The binder covers a surface of UPF0102 protein Cag_1992 where a helix lies alongside a stretch of strands and loops, presenting aromatic side chains bordered by charged and polar ones. The binder is an antibody Fv, numbered sequentially along each chain. All structures and binding effects described here are computed predictions, not measurements.

Target sequence: MNPPNSTCELGRQGEALAATYLQNEGYQILERNYRFRHNEIDLIALDGSTLCFVEVKARLSNKAGSPLDAVTVAKQREIIRAAQAYLTFSGQECDCRFDVIGVNVHAMHEARISSFTIEHIKDAFWVEQ

Starting design: VH: QVQLVQSGAEVKKPGASVKVSCKASGYTFNSFAINWMRQAPGQGLEWMGWIILHNGEATYADKFQGRVTFTLDTSISTAYMELSRLRSDDTAVYYCARYARDEEDPSLINMIWGQGTLVTVSS VL: DVVMTQSPLSLPVTLGQPASISCRSSQSLLKSNGFNALHWYLQKPGQSPQLLIYLASYRASGVPDRFSGSGSGTDFTLKISRVEAEDVGVYYCMQNVQKPFTFGQGTKLEIK

In silico complex, binder last:
Amino acid sequence: MNPPNSTCELGRQGEALAATYLQNEGYQILERNYRFRHNEIDLIALDGSTLCFVEVKARLSNKAGSPLDAVTVAKQREIIRAAQAYLTFSGQECDCRFDVIGVNVHAMHEARISSFTIEHIKDAFWVEQ
Amino acid sequence: QVQLVQSGAEVKKPGASVKVSCKASGYTFNSFAINWMRQAPGQGLEWMGWIILHNGEATYADKFQGRVTFTLDTSISTAYMELSRLRSDDTAVYYCARYARDEEDPSLINMIWGQGTLVTVSS
Amino acid sequence: DVVMTQSPLSLPVTLGQPASISCRSSQSLLKSNGFNALHWYLQKPGQSPQLLIYLASYRASGVPDRFSGSGSGTDFTLKISRVEAEDVGVYYCMQNVQKPFTFGQGTKLEIK
Repeated sequence: MNPPNSTCELGRQGEALAATYLQNEGYQILERNYRFRHNEIDLIALDGSTLCFVEVKARLSNKAGSPLDAVTVAKQREIIRAAQAYLTFSGQECDCRFDVIGVNVHAMHEARISSFTIEHIKDAFWVEQ
Repeated sequence: QVQLVQSGAEVKKPGASVKVSCKASGYTFNSFAINWMRQAPGQGLEWMGWIILHNGEATYADKFQGRVTFTLDTSISTAYMELSRLRSDDTAVYYCARYARDEEDPSLINMIWGQGTLVTVSS
Repeated sequence: DVVMTQSPLSLPVTLGQPASISCRSSQSLLKSNGFNALHWYLQKPGQSPQLLIYLASYRASGVPDRFSGSGSGTDFTLKISRVEAEDVGVYYCMQNVQKPFTFGQGTKLEIK
């Protein structure tokens, strides 16, 4: 067994896999790890004309439940805040969507994810909270 | 190390057109628009419009609508501004600019400006 | 168009003293998302403009903490706590709430 990965390293690999998944689904990746102050969005991508703000949750496969359950209300507010800042700078005037991608990790090989499944929850949350 | 490098100064006669280039050197970020501004000698800044990098959609200030065209050549990371039917009051320094995240601390915002292109319109 | 009015237009300051520049807009710059879309730029002599403050109060990368921005809605202020020689130039406020985006007339800061 390789040395334990940090939560940061597992997240980083999960984000890369999520980005590849979105690209294979025809999305255009615009930003990775966008930050506004202390708020962060893992991925910003276009699904056609729809601008998607994506939170990625990579987890070991023994988890129950939806990856949305791992995105707290506080985290949702952080993502929304960063998205609002992004929109102010980008000049984009398109429909927006907040998504969650779960990367369910089934196996690791030499500290890298070697087997996984993707759960993509479109429109996972919205601004009115 | 991201920079915007503009084409050189131009002297034009009234009625002509000018095309100013703005080349991104270093990494190109696709998420922010390229803004175009101008500054007449001794005067303030004026926003001319912008072009969105990922889809090439341009927006023009009403004052310039019908005389200005923004375009992109993404294969060489270059934006263009073409202003037609030039008048003497179009004499100005023309700037391209875009917002960018700071390279050393991506949580910080910066704005990258080209060095400016002087366009002189005289008969 | 949103009119941006700066005051004063000329600002002579003694080195080491504070400076304050006012910017007033003809319409509110407070967006429904809670941000004031008001930005401050400095153009030093012979240079391109540079971003100082964005969204009314956040310092851009590399901007010293002696610069601060405040205000909301239609009234905004840029403050320099202790003016240094490198602060000489023309200061512009700019709004990007409503197209066309517009700049104030500029405030020329000089050392007297």

At the start, heavy Phe32, Tyr99 and Ile109 and light Tyr54 and Leu55 gather around target Phe89. Light Phe35, Tyr54, Leu55 and Tyr58 cover target Phe36, and heavy Arg101 forms a salt bridge with target Glu31. Each round is compared with the reference, the best design so far.

Round 1 changes heavy Trp50 to Leu, Ile52 to Ser and His54 to Tyr. With these replacements, predicted binding is diminished. Heavy Leu50 still meets target Gly91, heavy Ser52 gains a hydrogen bond to target Gln92, and heavy Tyr54 keeps the histidine's partners. Lost hydrophobic bulk may outweigh the new bond, but no single replacement can be blamed.

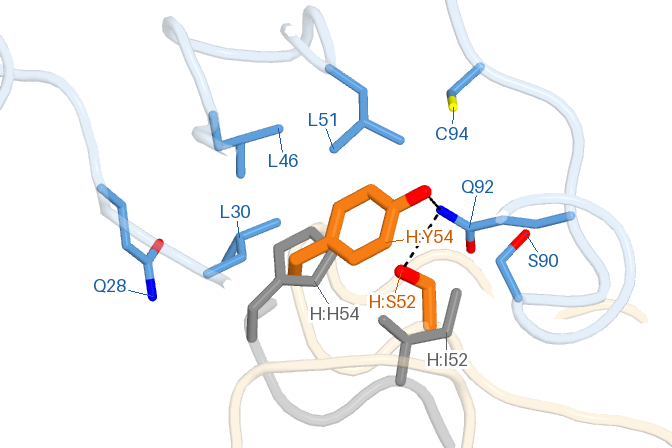
Heavy His54 to Tyr and Ile52 to Ser near target Leu30, Leu46 and Gln92, with old side chains gray, new ones orange and target residues blue. Each close-up shows one of several predicted models, with close polar atoms joined by dashes; only those that persist from model to model count as bonds in the text.

Round 2 changes heavy Ile109 to Leu, light Phe35 to Trp and light Tyr58 to Trp. Against the reference, this variant ranks lower for predicted binding. The first two positions keep their partners, but light Trp58 leaves target Phe36, and heavy Arg101 loses its salt bridge to target Glu31. Either loss could contribute.

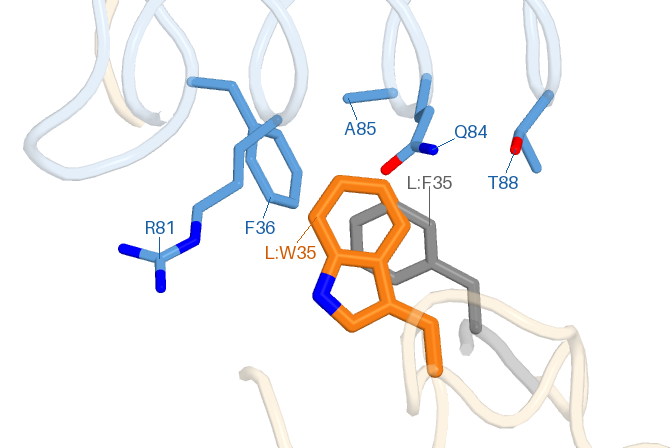
Light Phe35 to Trp with target Phe36, Arg81, Gln84 and Ala85.

Round 3 changes light Asn33 to Leu, which is predicted to make the Fv bind about as well as before. The leucine stays against target Gln84, adds a backbone hydrogen bond there and reaches target Val127. Light Phe35 meanwhile loses target Phe36 and Arg81, so gains and losses may cancel. The reference stands.

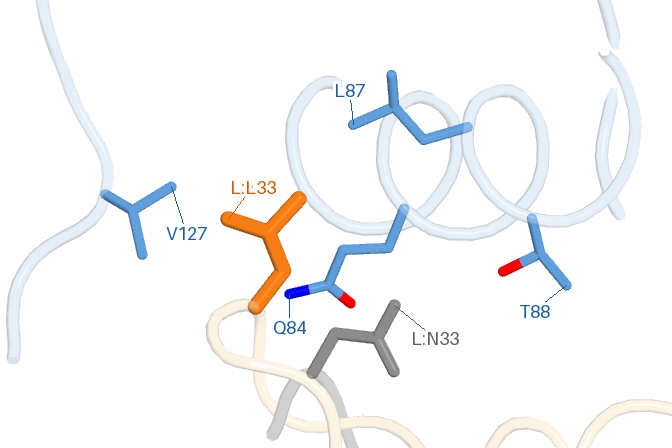
Light Asn33 to Leu beside target Gln84, Thr88 and Val127.

Round 4 changes heavy Ser107 to Asp, and this form is expected to grip the target less tightly. Where serine rests against target Arg35, aspartate forms a salt bridge with it and also touches target Arg37. These contacts do not explain the decline, though the bridge may not repay the cost of stripping water from a carboxylate.

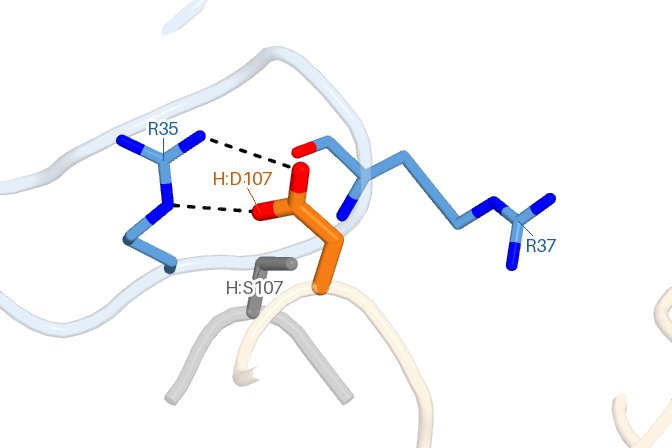
Heavy Ser107 to Asp with target Arg35 and Arg37.

Round 5 changes light Lys31 to Ser and Leu55 to Trp. In their presence, modelled binding is greatly diminished. The variant cannot be placed reliably on the target, so its contacts are unknown. In the reference, light Lys31 only grazes target Thr88, whereas light Leu55 nestles among target Phe36, Thr88 and Phe89. Crowding by tryptophan is plausible, but that replacement is not tested alone.

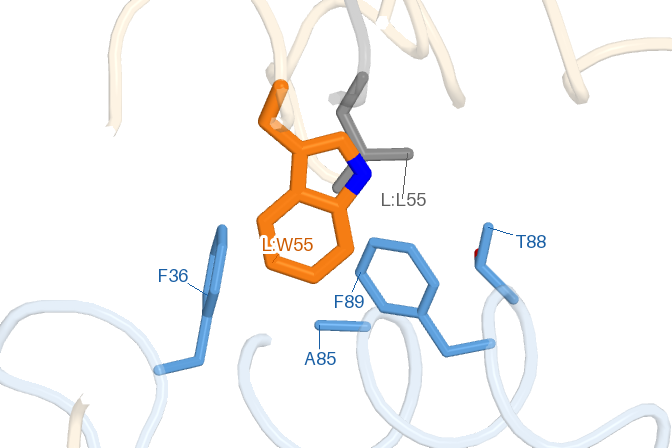
Light Leu55 to Trp with target Phe36, Ala85, Thr88 and Phe89.

Round 6 changes heavy Arg101 to Gln, and the variant ranks about level with the reference for predicted binding. Glutamine gives up the salt bridge to target Glu31 and the bonds to the backbone of target Arg32 and Asn33. It stays against target Tyr34 and bonds to the backbone of target Arg35, while heavy Asn30 picks up target Gln28, Ile29 and Leu30. These gains may compensate; the replacement is not kept.

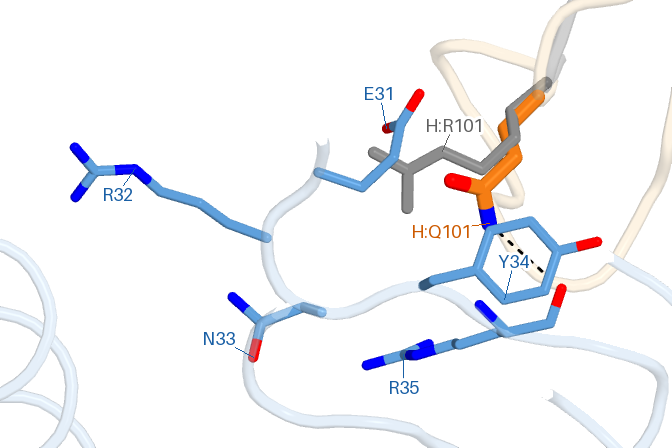
Heavy Arg101 to Gln along target Glu31 through Arg35.

Round 7 changes heavy Ile109 to Lys, in CDR-H3, which is predicted to make the Fv bind far better. Isoleucine touches only target Phe89. Lysine keeps that contact, extends to target Tyr34 and hydrogen-bonds to the backbone of target Arg35. Its long carbon chain probably suits the aromatic rings while delivering an amine to polar atoms beyond them. This design becomes the reference.

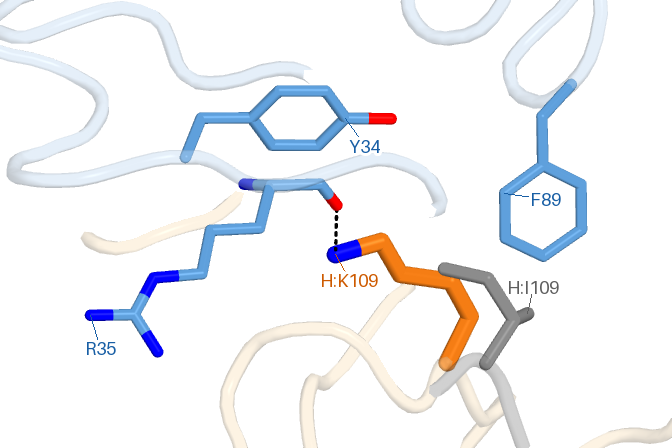
Heavy Ile109 to Lys with target Tyr34, Arg35 and Phe89.

Round 8 changes heavy Tyr99 to Glu and light Ala60 to Gly, giving a form computed to grip slightly more tightly. Heavy Glu99 keeps the contact with target Phe89 and adds target Ser90, while light position 60 has no steady contact before or after. The glutamate is the likelier contributor, although the effects are not separated. Both carry forward.

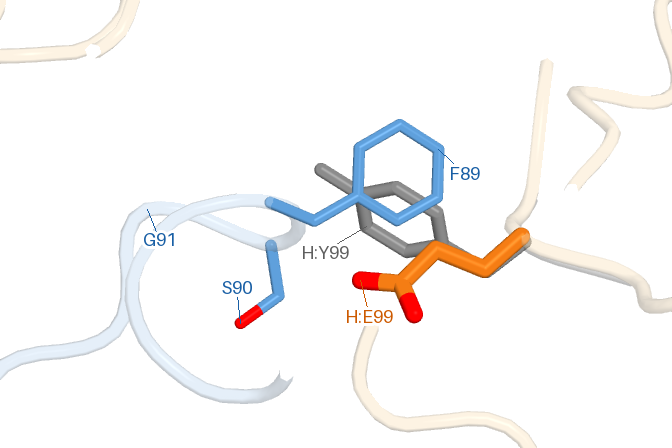
Heavy Tyr99 to Glu beside target Phe89, Ser90 and Gly91.

Round 9 returns heavy Glu99 to Tyr and Lys109 to Ile. With these replacements, predicted binding falls sharply, and the reference stands. Heavy Tyr99 still touches target Phe89 and Ser90, but heavy Ile109 loses target Tyr34 and the bond to the Arg35 backbone. Read with round 7, this points to removal of the lysine as the main cause.

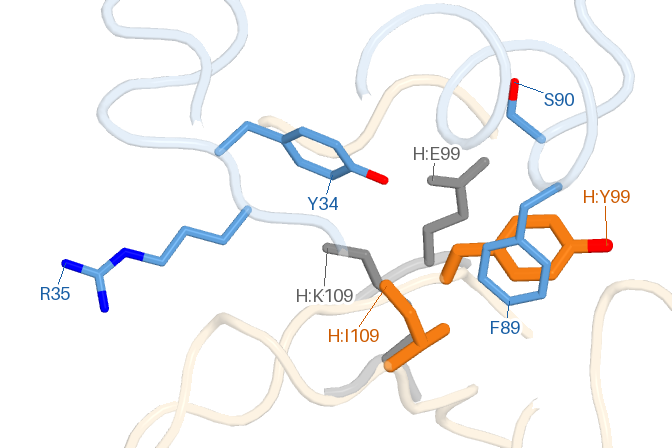
Heavy Lys109 to Ile and Glu99 to Tyr with target Tyr34, Arg35, Phe89 and Ser90.

Round 10 changes heavy Ala33 to Pro, Ile34 to Met and Glu57 to Lys. The variant ranks about equally with the reference for modelled binding and is set aside. None of the original residues holds a steady contact, and only the proline gains one, with target Gln92. Heavy Phe32 loses that same partner, suggesting an exchange with little net benefit.

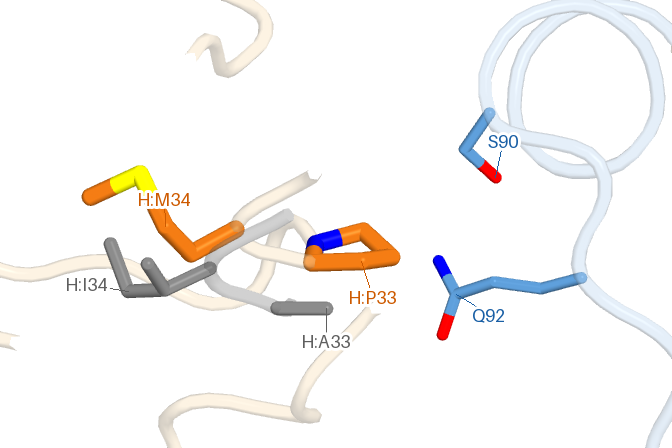
Heavy Ala33 to Pro and Ile34 to Met with target Ser90 and Gln92.

Round 11 changes heavy His54 to Tyr and Lys109 to Arg, which leaves expected binding much the same. Heavy Tyr54 keeps target Leu46 and adds target Ser49. Heavy Arg109 still lies against target Tyr34 and Phe89, trading the backbone bond for a salt bridge with target Glu31. Another long, positive side chain thus seems acceptable here, but neither replacement is kept.

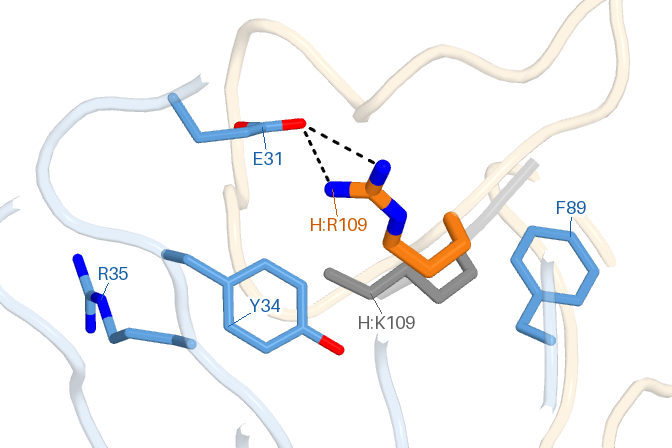
Heavy Lys109 to Arg with target Glu31, Tyr34, Arg35 and Phe89.

Round 12 changes heavy His54 to Trp and Glu99 to Thr. This form is predicted to grip about as tightly as the reference, which stays. Heavy Trp54 touches target Leu30 as well as Leu46, and heavy Thr99 preserves the contacts with target Phe89 and Ser90. A negative charge at heavy 99 therefore seems unnecessary, at least in this pairing.

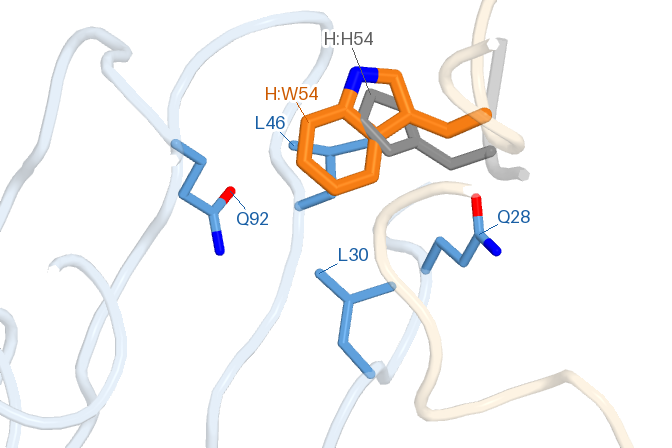
Heavy His54 to Trp near target Gln28, Leu30, Leu46 and Gln92.

Round 13 changes heavy Ala33 to Pro alone, and in its presence computed binding appears essentially unaffected. Proline again gains target Gln92 as heavy Phe32 loses it, and heavy Glu99 loses target Ser90. As in round 10, contacts seem merely redistributed, and the proline is not kept.

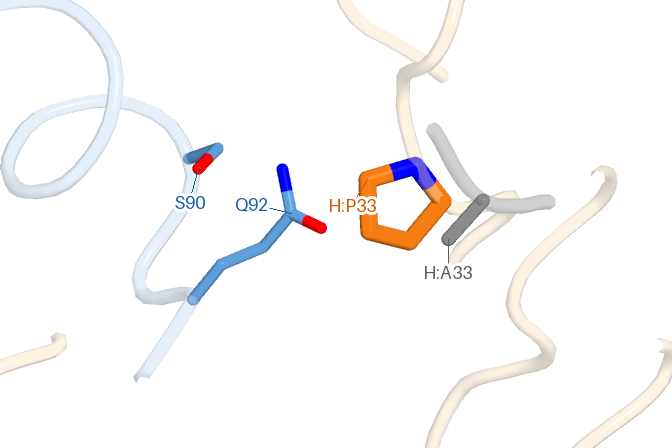
Heavy Ala33 to Pro beside target Ser90 and Gln92.

Round 14 changes heavy Ile34 to Met, heavy Asn110 to Lys and light Leu38 to Phe. Against the reference, the variant ranks slightly higher for predicted binding, and all three are kept. Heavy Asn110 only brushes target Phe89, and none of the new residues steadily touches the target. Heavy Lys109 even loses its bond to the backbone of target Arg35. The contacts do not explain the gain, which might reflect how the loops are supported.

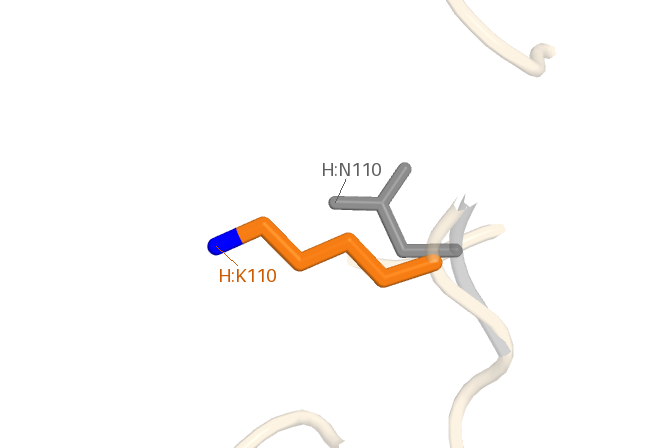
Heavy Asn110 to Lys, with no target residue close enough to draw.

The round 14 design is the best overall and is predicted to bind far better than the start, with a confidently modelled interface. It carries heavy Met34, Glu99, Lys109 and Lys110, and light Phe38 and Gly60.

Final design: VH: QVQLVQSGAEVKKPGASVKVSCKASGYTFNSFAMNWMRQAPGQGLEWMGWIILHNGEATYADKFQGRVTFTLDTSISTAYMELSRLRSDDTAVYYCAREARDEEDPSLKKMIWGQGTLVTVSS VL: DVVMTQSPLSLPVTLGQPASISCRSSQSLLKSNGFNAFHWYLQKPGQSPQLLIYLASYRGSGVPDRFSGSGSGTDFTLKISRVEAEDVGVYYCMQNVQKPFTFGQGTKLEIK

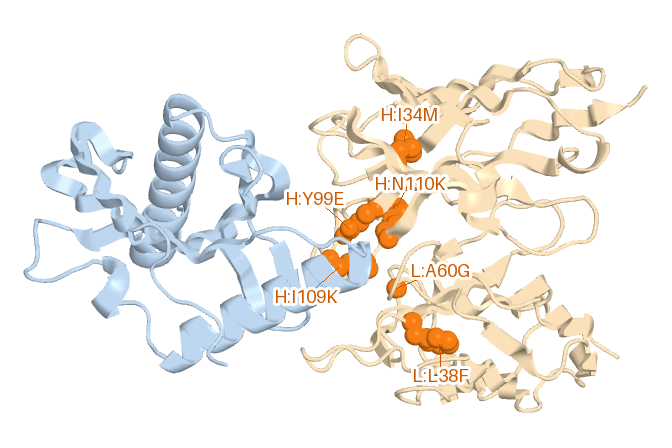
The whole final complex, with the target pale blue, the binder pale orange and side chains that differ from the start as orange spheres.

The predictions favor a binder that surrounds target Phe89 and Phe36 and also reaches target Tyr34. The clearest preference is at heavy 109, for a long, positively charged side chain over isoleucine. Lysine there ends up against target Phe89 and Tyr34, hydrogen-bonded to the latter, and arginine appears comparable. Aromatic and aliphatic residues supply much of the remaining cover: light Phe35, Leu51, Tyr54, Leu55 and Tyr58, and heavy Met111. Light Asn33 and Asn96 add hydrogen bonds to the target helix.

There appears to be latitude at heavy 99 (Glu or Thr), heavy 101 (Arg or Gln) and heavy 54 (His, Tyr or Trp). The predictions disfavor aspartate at heavy 107, despite its salt bridge. They also caution against tryptophan at light 35, 58 and especially 55, and against shrinking heavy Trp50 and Ile52, although those warnings rest on combined replacements.